# Substitutions in an antibody Fv modelled against an Arthrobacter dodecin domain protein

The target is a dodecin domain-containing protein from Arthrobacter, possibly just one domain of it: MTQHRSAFSLTVTAPSGQPPESEIDQAVQTAITEALKEGTQGIKVTRHDYATFTVELAEDVTFGTTLEIDLVEHGHTKRR

The starting Fv, numbered sequentially along its heavy (H:) and light (L:) chains, is: VH: QVQLQQSGAELVKPGASVKLSCKASGYTFTGRPIYWVKQRPGQGLEWIGEIDPKSGETNFNEKFKSKATLTVDKSSSTAYMQLSSLTSEDSAVYYCTRASRFAYWGQGTLVTVSA VL: DIQMTQSPASLSVSVGETVTITCRASENILIAVAWYQQKQGKSPQLLVYAASELADGVPSRFSGSGSGTQYSLKINSLQSEDFGSYYCQHLWNGTSTFGGGTKLEIK

The predicted pose of the binder on its target:
């Protein structure tokens, strides 16, 4: 229970030339598990550069949704 | 101790409306969505929709979007669901619930629509 | 909208047997699955969240598993108090869907 603080964040690094879909899915599954413990935060997935993603619990994302932000491709944003 | 206390049974005529209540206690009401669920006699569970008590934003199962209206009163920590234009298909037990690993459910409110 | 196809619809079993109930989602739901038990005349009670996490107070004979589109609830060594109805639920994407339910009857 010592990790139930709101600062949950995982970093995923991608192999060259391939989206790390499976690794991002695993990180999102871990985030979903943590989000469901309290039921207060949604998930934010951010692509910071070609190889770097973060998956975080975020108070500015509605619980039960995942917001996707792509900082490389024109700031593309998707809420789901 | 978290508790969701629902209003009492309703017997109503077709075409009428009814407003059901769900009073929350034992937690910060605005911190989590309230979900509403329908169960007709002898049948399964149907998700109606949810309301975020902080913002008042709602999401609905498309089937119920024109049937149900969800609201909250933050000062009394109470969520409401109004069902409009009632028919016999609306006769059911209605639950409010709150998601988390502890998942708290109200005791249910029976609505009977009878000509 | 995500469809949840739950099977079997009903099952008649003896105390001590092992039961498996399945749910298939119409698309990958990333373990955002809960399982509920509902006894006659009572509110549903959470058994499992996030596909495999036992809720507090749930006996260890219950377990959940699965990934992607396929999820299961397993009851080992069935007890007489386990009869009732069971539901899977997808709970993410701003909406939710229940499976059709499984009525578990004790022989």
């Amino acid at each position: 229970m010592t990790q139930h603080r709101s600062a949950f964040s995982l970093t995923v690094t991608a192999p060259s030339g391939q989206p790390p879909e499976s690794e991002i899915d695993q990180a999102v599954q871990t985030a979903i598990t943590e989000a469901l413990k309290e039921g207060t935060q949604g998930i934010k997935v951010t692509r910071h550069d070609y190889a770097t993603f973060t998956v975080e619990l975020a108070e500015d994302v509605t619980f039960g949704t995942t917001l996707e932000i792509d900082l490389v491709e024109h700031g593309h944003t998707k809420r789901r | 101790q978290v508790q969701l206390q629902q209003s009492g049974a309703e017997l109503v005529k077709p075409g009428a409306s009814v407003k059901l209540s769900c009073k929350a206690s034992g937690y910060t009401f605005t911190g989590r969505p309230i979900y509403w669920v329908k169960q007709r006699p002898g049948q399964g569970l149907e998700w109606i929709g949810e309301i975020d008590p902080k913002s008042g934003e709602t999401n609905f199962n498309e089937k119920f979007k024109s049937k149900a209206t969800l609201t909250v009163d933050k000062s009394s920590s109470t969520a409401y669901m109004q069902l409009s234009s009632l028919t016999s298909e609306d006769s059911a037990v209605y639950y409010c619930t709150r998601a988390s690993r502890f998942a708290y459910w109200g005791q249910g409110t029976l609505v009977t629509v009878s000509a | 909208d995500i469809q949840m196809t739950q099977s079997p619809a009903s099952l008649s079993v003896s105390v001590g047997e092992t039961v498996t109930i399945t749910c298939r989602a119409s698309e990958n739901i990333l373990i955002a699955v809960a399982w509920y038990q509902q006894k006659q005349g009572k509110s549903p009670q959470l058994l499992v969240y996030a596909a495999s996490e036992l809720a507090d107070g749930v006996p260890s004979r219950f377990s959940g598993s699965g990934s992607g589109t396929q999820y299961s609830l397993k009851i080992n060594s069935l007890q007489s108090e386990d009869f009732g109805s069971y539901y899977c639920q997808h709970l993410w994407n701003g909406t939710s869907t229940f499976g059709g339910g499984t009525k578990l009857e004790i022989k």

Binding has not been measured, and every structure and effect described here is a computed prediction.

## H:R32H and L:L30N

Introducing H:R32H and L:L30N is predicted to lower binding to the target. In the starting design, our first reference, H:Arg32 of CDR-H1 forms a salt bridge with the target's Glu38 and hydrogen bonds to its backbone. Histidine, shorter and mostly uncharged, keeps only a contact with Thr40 (unprefixed residues are always the target's).

In CDR-L1, L:Leu30 lies against the helix residues Asp25, Val28 and Gln29, whereas asparagine hydrogen bonds to Gln29 and touches Ile32. That new bond apparently cannot repay the combined losses, so the reference stays.

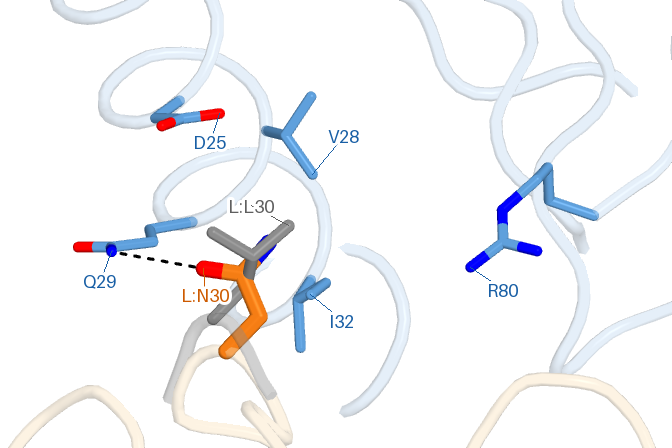
L:L30N beside target Asp25, Val28, Gln29 and Ile32, with the old side chain gray, the new one orange and target residues blue. Throughout, dashed lines are the polar contacts of just the one model drawn; the text counts only contacts that most of the models share.

## H:R32L and L:A50V

Provided H:R32L and L:A50V are present, the binder's modelled hold on the target loosens greatly. Leucine cannot make arginine's polar bonds to Glu38 and simply rests on Gly39. In CDR-L2, L:Val50 adds Leu36 to alanine's contact with Thr33, while L:Glu53 leaves Thr33.

New hydrogen bonds from H:Glu57 to Thr62 and from L:Trp92 to the Thr65 backbone do not rescue the design, and neither substitution is kept. Both replacements of H:Arg32 give up Glu38, which suggests that this pairing matters.

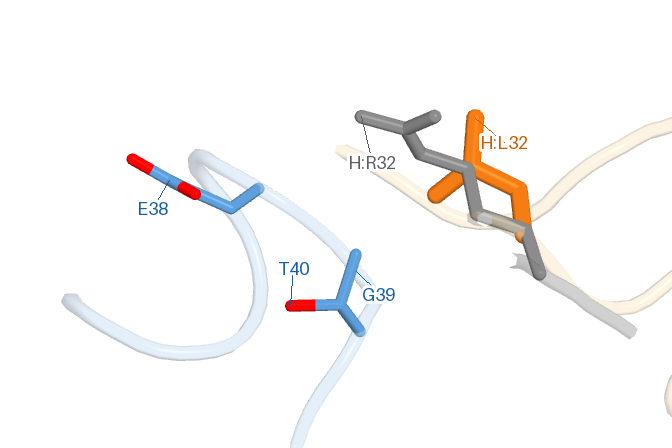
H:R32L with target Glu38, Gly39 and Thr40.

## L:L91Y and L:G94P

There is reason to expect that L:L91Y and L:G94P, both in CDR-L3, make binding weaker. Tyrosine sits against Leu36, which L:Leu91 only grazes. However, L:Gly94 makes a backbone hydrogen bond with Gly64, and proline, which is rigid and has no amide hydrogen, loses it and merely brushes Arg80.

The effects spread to the heavy chain. H:Arg32 loses its salt bridge, and H:Arg101 loses its backbone bond to Leu36 and its contact with Lys37. The reference is unchanged.

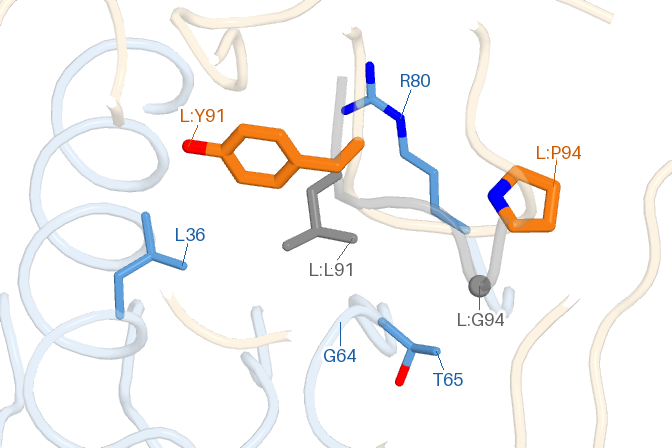
L:L91Y and L:G94P with target Leu36, Gly64, Thr65 and Arg80.

## H:G31V and H:A99F

Introducing H:G31V and H:A99F is predicted to raise binding. In CDR-H1, valine settles on Thr40, which glycine hardly reaches. In CDR-H3, H:Ala99 touches Phe63 alone, but phenylalanine spans both Phe63 and Leu36, a natural hydrophobic setting for an aromatic ring.

The neighbors engage too. H:Ser100 meets Glu38, and H:Arg101 gains a salt bridge to Glu38 and a backbone bond to Lys37. Better filling plausibly seats the whole loop more firmly, although the credit belongs to the pair. This design becomes the reference.

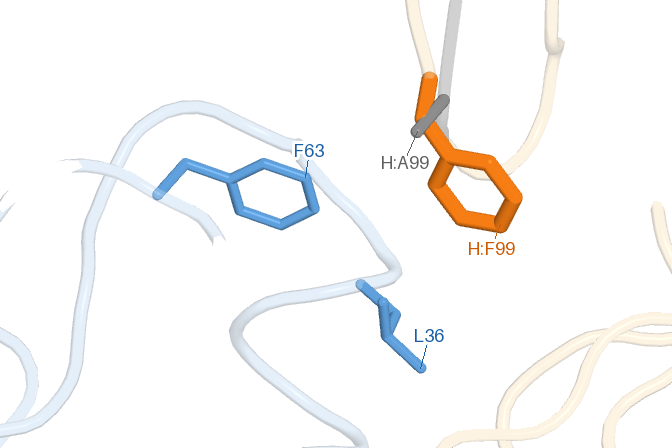
H:A99F with target Leu36 and Phe63.

## H:Y35A and L:W92Y

Provided H:Y35A and L:W92Y are present, the predicted hold loosens sharply, and no reliable bound arrangement emerges. In the reference, H:Tyr35 of CDR-H1 only skims Phe63. L:Trp92 of CDR-L3 does much more, contacting Ile32, Ala35, Leu36, Ile43, Phe63, Gly64 and Thr65 and hydrogen bonding to Thr66.

Tyrosine's smaller ring probably cannot fill this largely hydrophobic site, though removing H:Tyr35 could also undermine the binder's own loops. We keep the reference.

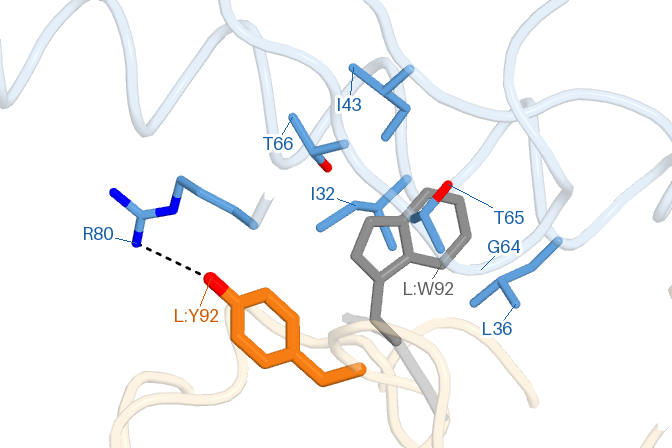
L:W92Y among target Ile32, Leu36, Ile43, Gly64, Thr65 and Thr66.

## H:D52H and H:S100R

There is reason to expect that H:D52H and H:S100R make binding weaker. H:Asp52 of CDR-H2 hydrogen bonds to Thr62, and histidine keeps the contact without the bond. H:Arg100 adds a salt bridge to Glu38, which serine only touches. Meanwhile, H:Phe99 leaves Phe63 and H:Arg32 leaves Gly39.

Glu38 already has arginine partners in the reference, so another may add too little to offset these losses. The pair is set aside.

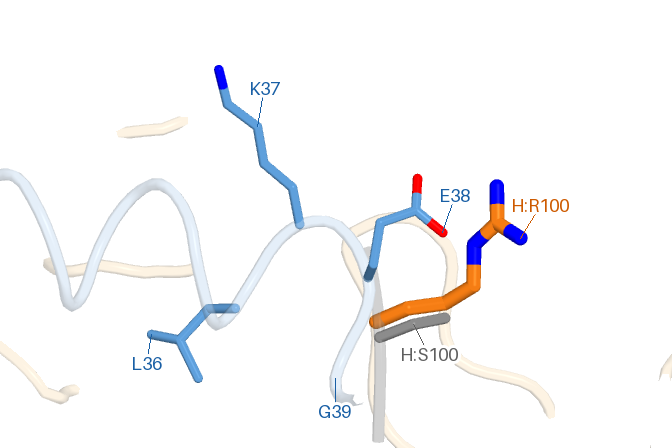
H:S100R with target Leu36, Lys37, Glu38 and Gly39.

## H:E50N and L:L30K

Introducing H:E50N and L:L30K is predicted to leave binding about where it is. Neither H:Glu50 nor H:Asn50 in CDR-H2 makes a stable target contact. L:Lys30 preserves leucine's contact with Gln29 and forms a salt bridge with Asp25, while L:Asn93 loses touch with Arg80.

Lysine's long aliphatic stem may stand in for leucine, and a salt bridge often earns little once the cost of shedding water is paid. With no clear gain, the reference stands.

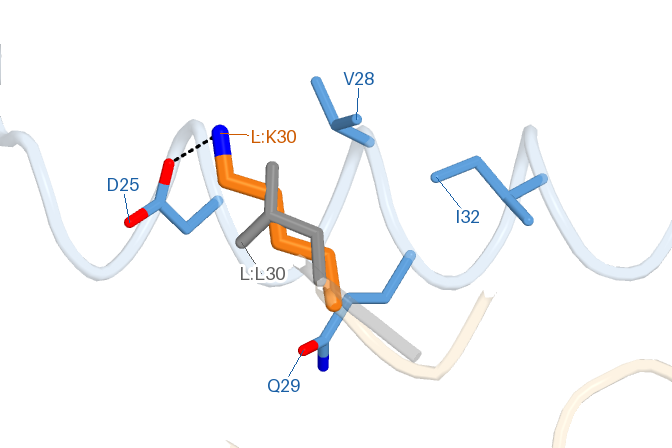
L:L30K with target Asp25, Val28, Gln29 and Ile32.

## H:D52E and L:W92F

Provided H:D52E and L:W92F are present, the computed hold loosens dramatically. Glutamate has aspartate's charge but is longer, and it loses the hydrogen bond to Thr62, scarcely touching that residue. L:Phe92 abandons the tryptophan's site and only grazes Gly64 and Arg80.

Both smaller aromatics at this position accompany large drops, so tryptophan's size, shape and ability to hydrogen bond probably all count. Neither substitution is adopted.

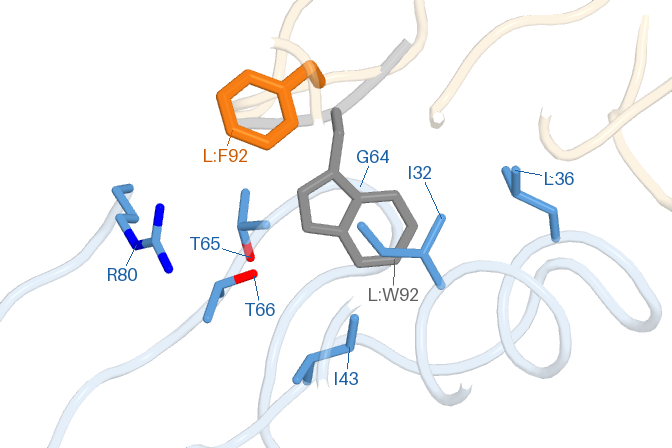
L:W92F among target Ile32, Leu36, Ile43, Gly64, Thr66 and Arg80.

## L:I31H and L:A32W

There is reason to expect that L:I31H and L:A32W make binding far weaker, with no dependable placement on the target. In the reference, these CDR-L1 residues face the target helix, L:Ile31 against Gln29 and L:Ala32 against Ile32. Where a methyl group already reaches the target, a tryptophan ring is unlikely to fit. Crowding remains an inference, since there are no trustworthy new contacts to inspect. The reference remains.

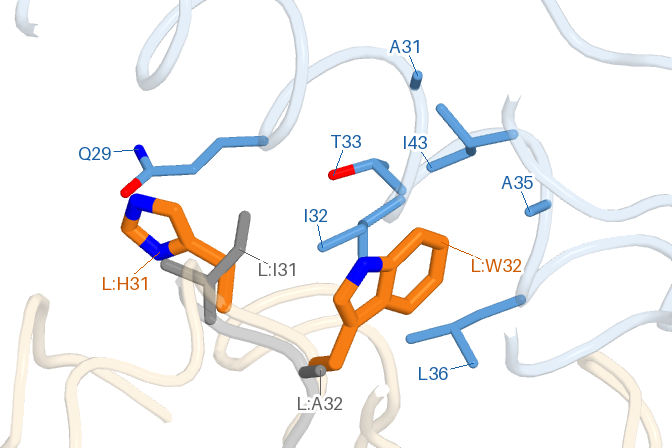
L:A32W and L:I31H laid onto the reference's pose, near target Gln29, Ile32, Thr33 and Leu36.

## L:L91V and L:G94D

Introducing L:L91V and L:G94D is predicted to lower binding. Valine retains the Leu36 contact that L:Leu91 makes in the current reference, and aspartate retains glycine's backbone bond to Gly64, so the contacts do not explain the decline. Since proline and aspartate both appear in weaker designs, CDR-L3 may depend on glycine's conformational freedom, but L:Leu91 changes on both occasions too. We carry neither forward.

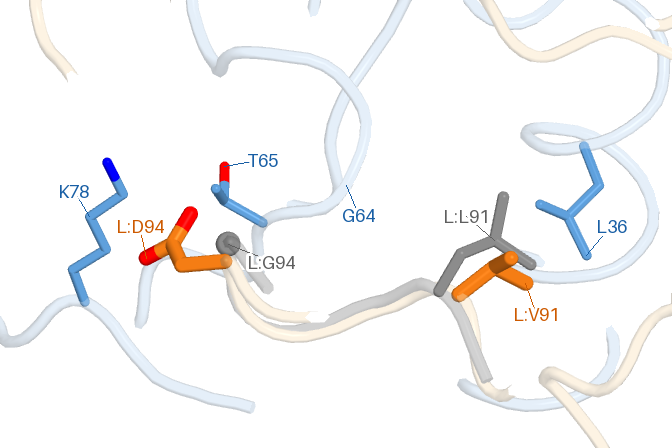
L:G94D and L:L91V with target Leu36, Gly64, Thr65 and Lys78.

## L:I31T and L:A32M

Provided L:I31T and L:A32M are present, the predicted hold loosens severely, and again the binder finds no credible position. Threonine is a smaller, polar counterpart of the isoleucine on Gln29. Methionine is flexible, but still much larger than the alanine facing Ile32. Enlarging L:Ala32 is the feature shared with the histidine and tryptophan design, making lack of room the likeliest explanation. The reference is retained.

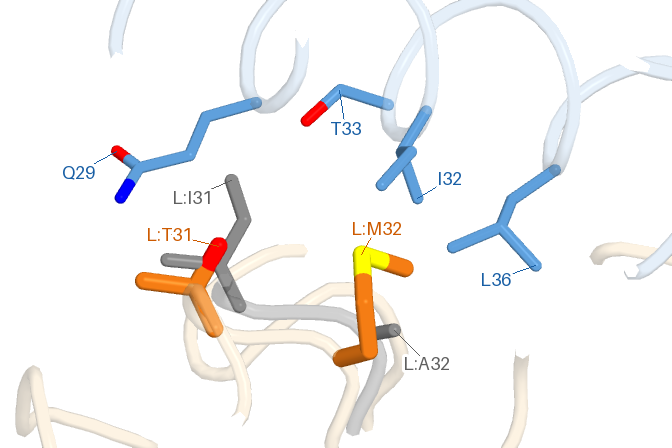
L:A32M and L:I31T with target Gln29, Ile32, Thr33 and Leu36.

## H:F99W and L:L30N

There is reason to expect that H:F99W and L:L30N make binding weaker. Tryptophan keeps phenylalanine's contacts with Leu36 and Phe63 and adds a hydrogen bond to the Leu36 backbone, although H:Arg32 slips off Gly39. L:Asn30 only brushes the helix where leucine rests on Asp25 and Gln29.

Both designs containing this asparagine decline while the lysine design holds level, which hints that the position needs some nonpolar length. Tryptophan's own effect cannot be separated, and the reference stays.

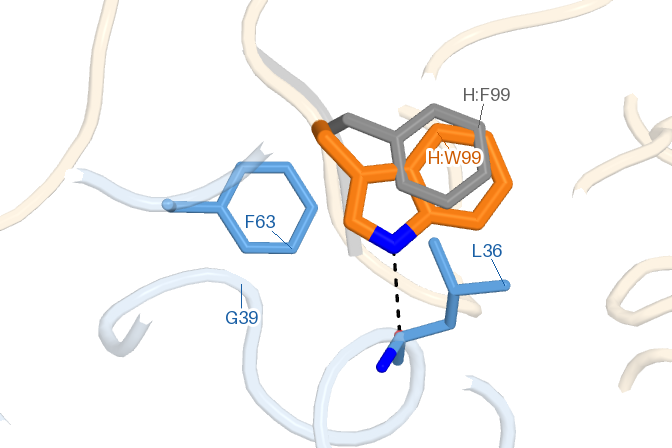
H:F99W with target Leu36, Gly39 and Phe63.

## H:F99A and H:S100E

Introducing H:F99A and H:S100E is predicted to lower binding. Returning to alanine gives up Leu36 and nearly all contact with Phe63. H:Glu100 leaves serine's partner Glu38, plausibly through charge repulsion, and only skims Leu36 and Phe63.

H:Arg32 and H:Arg101 both lose their salt bridges to Glu38, and H:Arg101 loses its backbone bond to Lys37. A new bond from L:Asn93 to the Thr66 backbone does not compensate, so the pair is dropped.

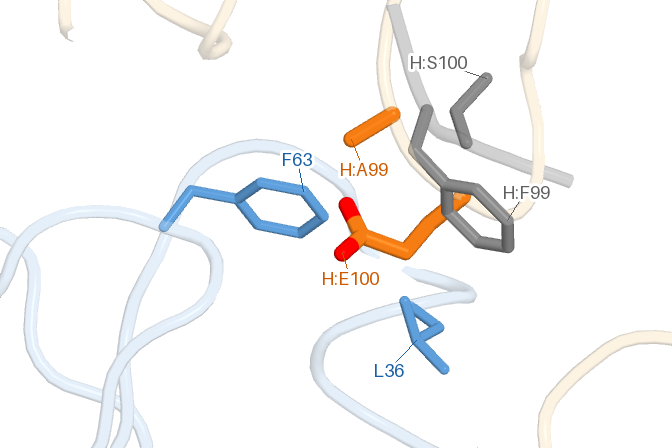
H:S100E and H:F99A near target Leu36 and Phe63, with the old binder laid onto the new pose.

## H:V31K and L:I31N

Provided H:V31K and L:I31N are present, the modelled hold tightens. Lysine gives up valine's contact with Thr40 and lies near Arg5, a like charge that would ordinarily be unfavorable. L:Asn31 keeps isoleucine's contact with Gln29, whose amide suits a polar neighbor, and L:Leu30 regains Val28.

The contacts explain this gain only in part, and neither substitution can claim it alone. Still, L:Ile31 is evidently replaceable, which strengthens the case against enlarging L:Ala32. This design becomes the reference.

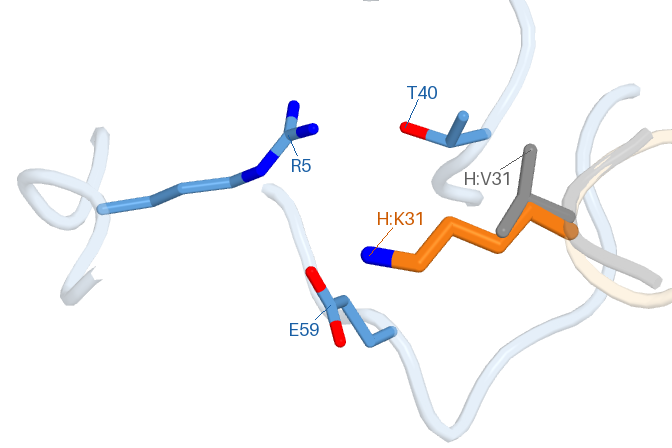
H:V31K with target Arg5, Thr40 and Glu59.

## H:R32Y and H:P33Y

There is reason to expect that H:R32Y and H:P33Y make binding weaker. H:Tyr32 keeps Thr40 but loses Gly39 and both kinds of bond to Glu38. H:Tyr33 adds Thr62 to proline's contact with Phe63, yet H:Asp52 loses its hydrogen bond to Thr62. H:Ser100 also leaves Glu38, and H:Arg101 loses its backbone bond to Leu36. Extra aromatic surface seems a poor exchange for this polar network, and the reference stands.

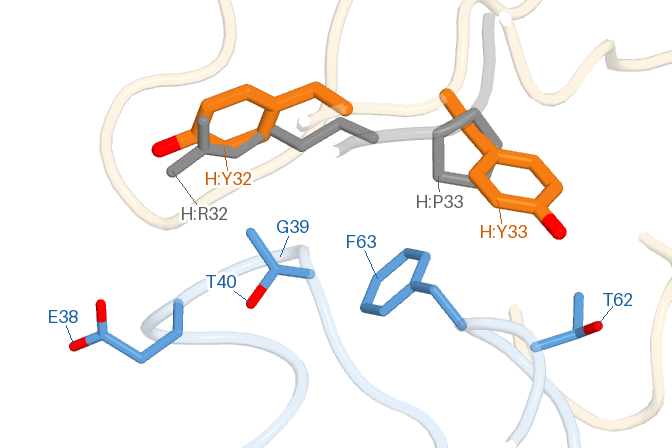
H:R32Y and H:P33Y with target Glu38, Gly39, Thr40, Thr62 and Phe63.

## The resulting design

The best design overall differs from the start by H:G31K, H:A99F and L:I31N: VH: QVQLQQSGAELVKPGASVKLSCKASGYTFTKRPIYWVKQRPGQGLEWIGEIDPKSGETNFNEKFKSKATLTVDKSSSTAYMQLSSLTSEDSAVYYCTRFSRFAYWGQGTLVTVSA VL: DIQMTQSPASLSVSVGETVTITCRASENILNAVAWYQQKQGKSPQLLVYAASELADGVPSRFSGSGSGTQYSLKINSLQSEDFGSYYCQHLWNGTSTFGGGTKLEIK

It is predicted to bind better than the starting Fv, with moderate confidence in the modelled interface.

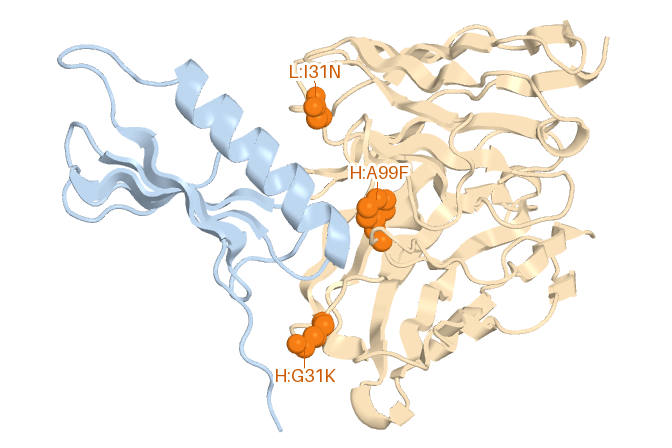
The whole final complex, with the target pale blue, the binder pale orange and side chains that differ from the start as orange spheres.

## What the predictions favor

Because substitutions come in pairs, these preferences are inferences. The predictions favor a hydrophobic center, with L:Trp92 filling the site around Ile32, Leu36, Ile43 and Phe63, and H:Phe99 spanning Leu36 and Phe63. Around it they favor H:Arg32 and H:Arg101 pairing with Glu38, a short aspartate at H:52 bonding to Thr62, and L:Gly94 meeting the Gly64 backbone. Along the helix, L:32 appears to need a very small side chain and L:30 a longer one such as leucine or lysine, while L:31 accepts asparagine.

They disfavor smaller rings at L:92, bulk at L:32, replacing H:Arg32, and an acidic residue at H:100 beside Glu38. An added hydrogen bond or salt bridge is not expected to help when it comes at the cost of the existing fit.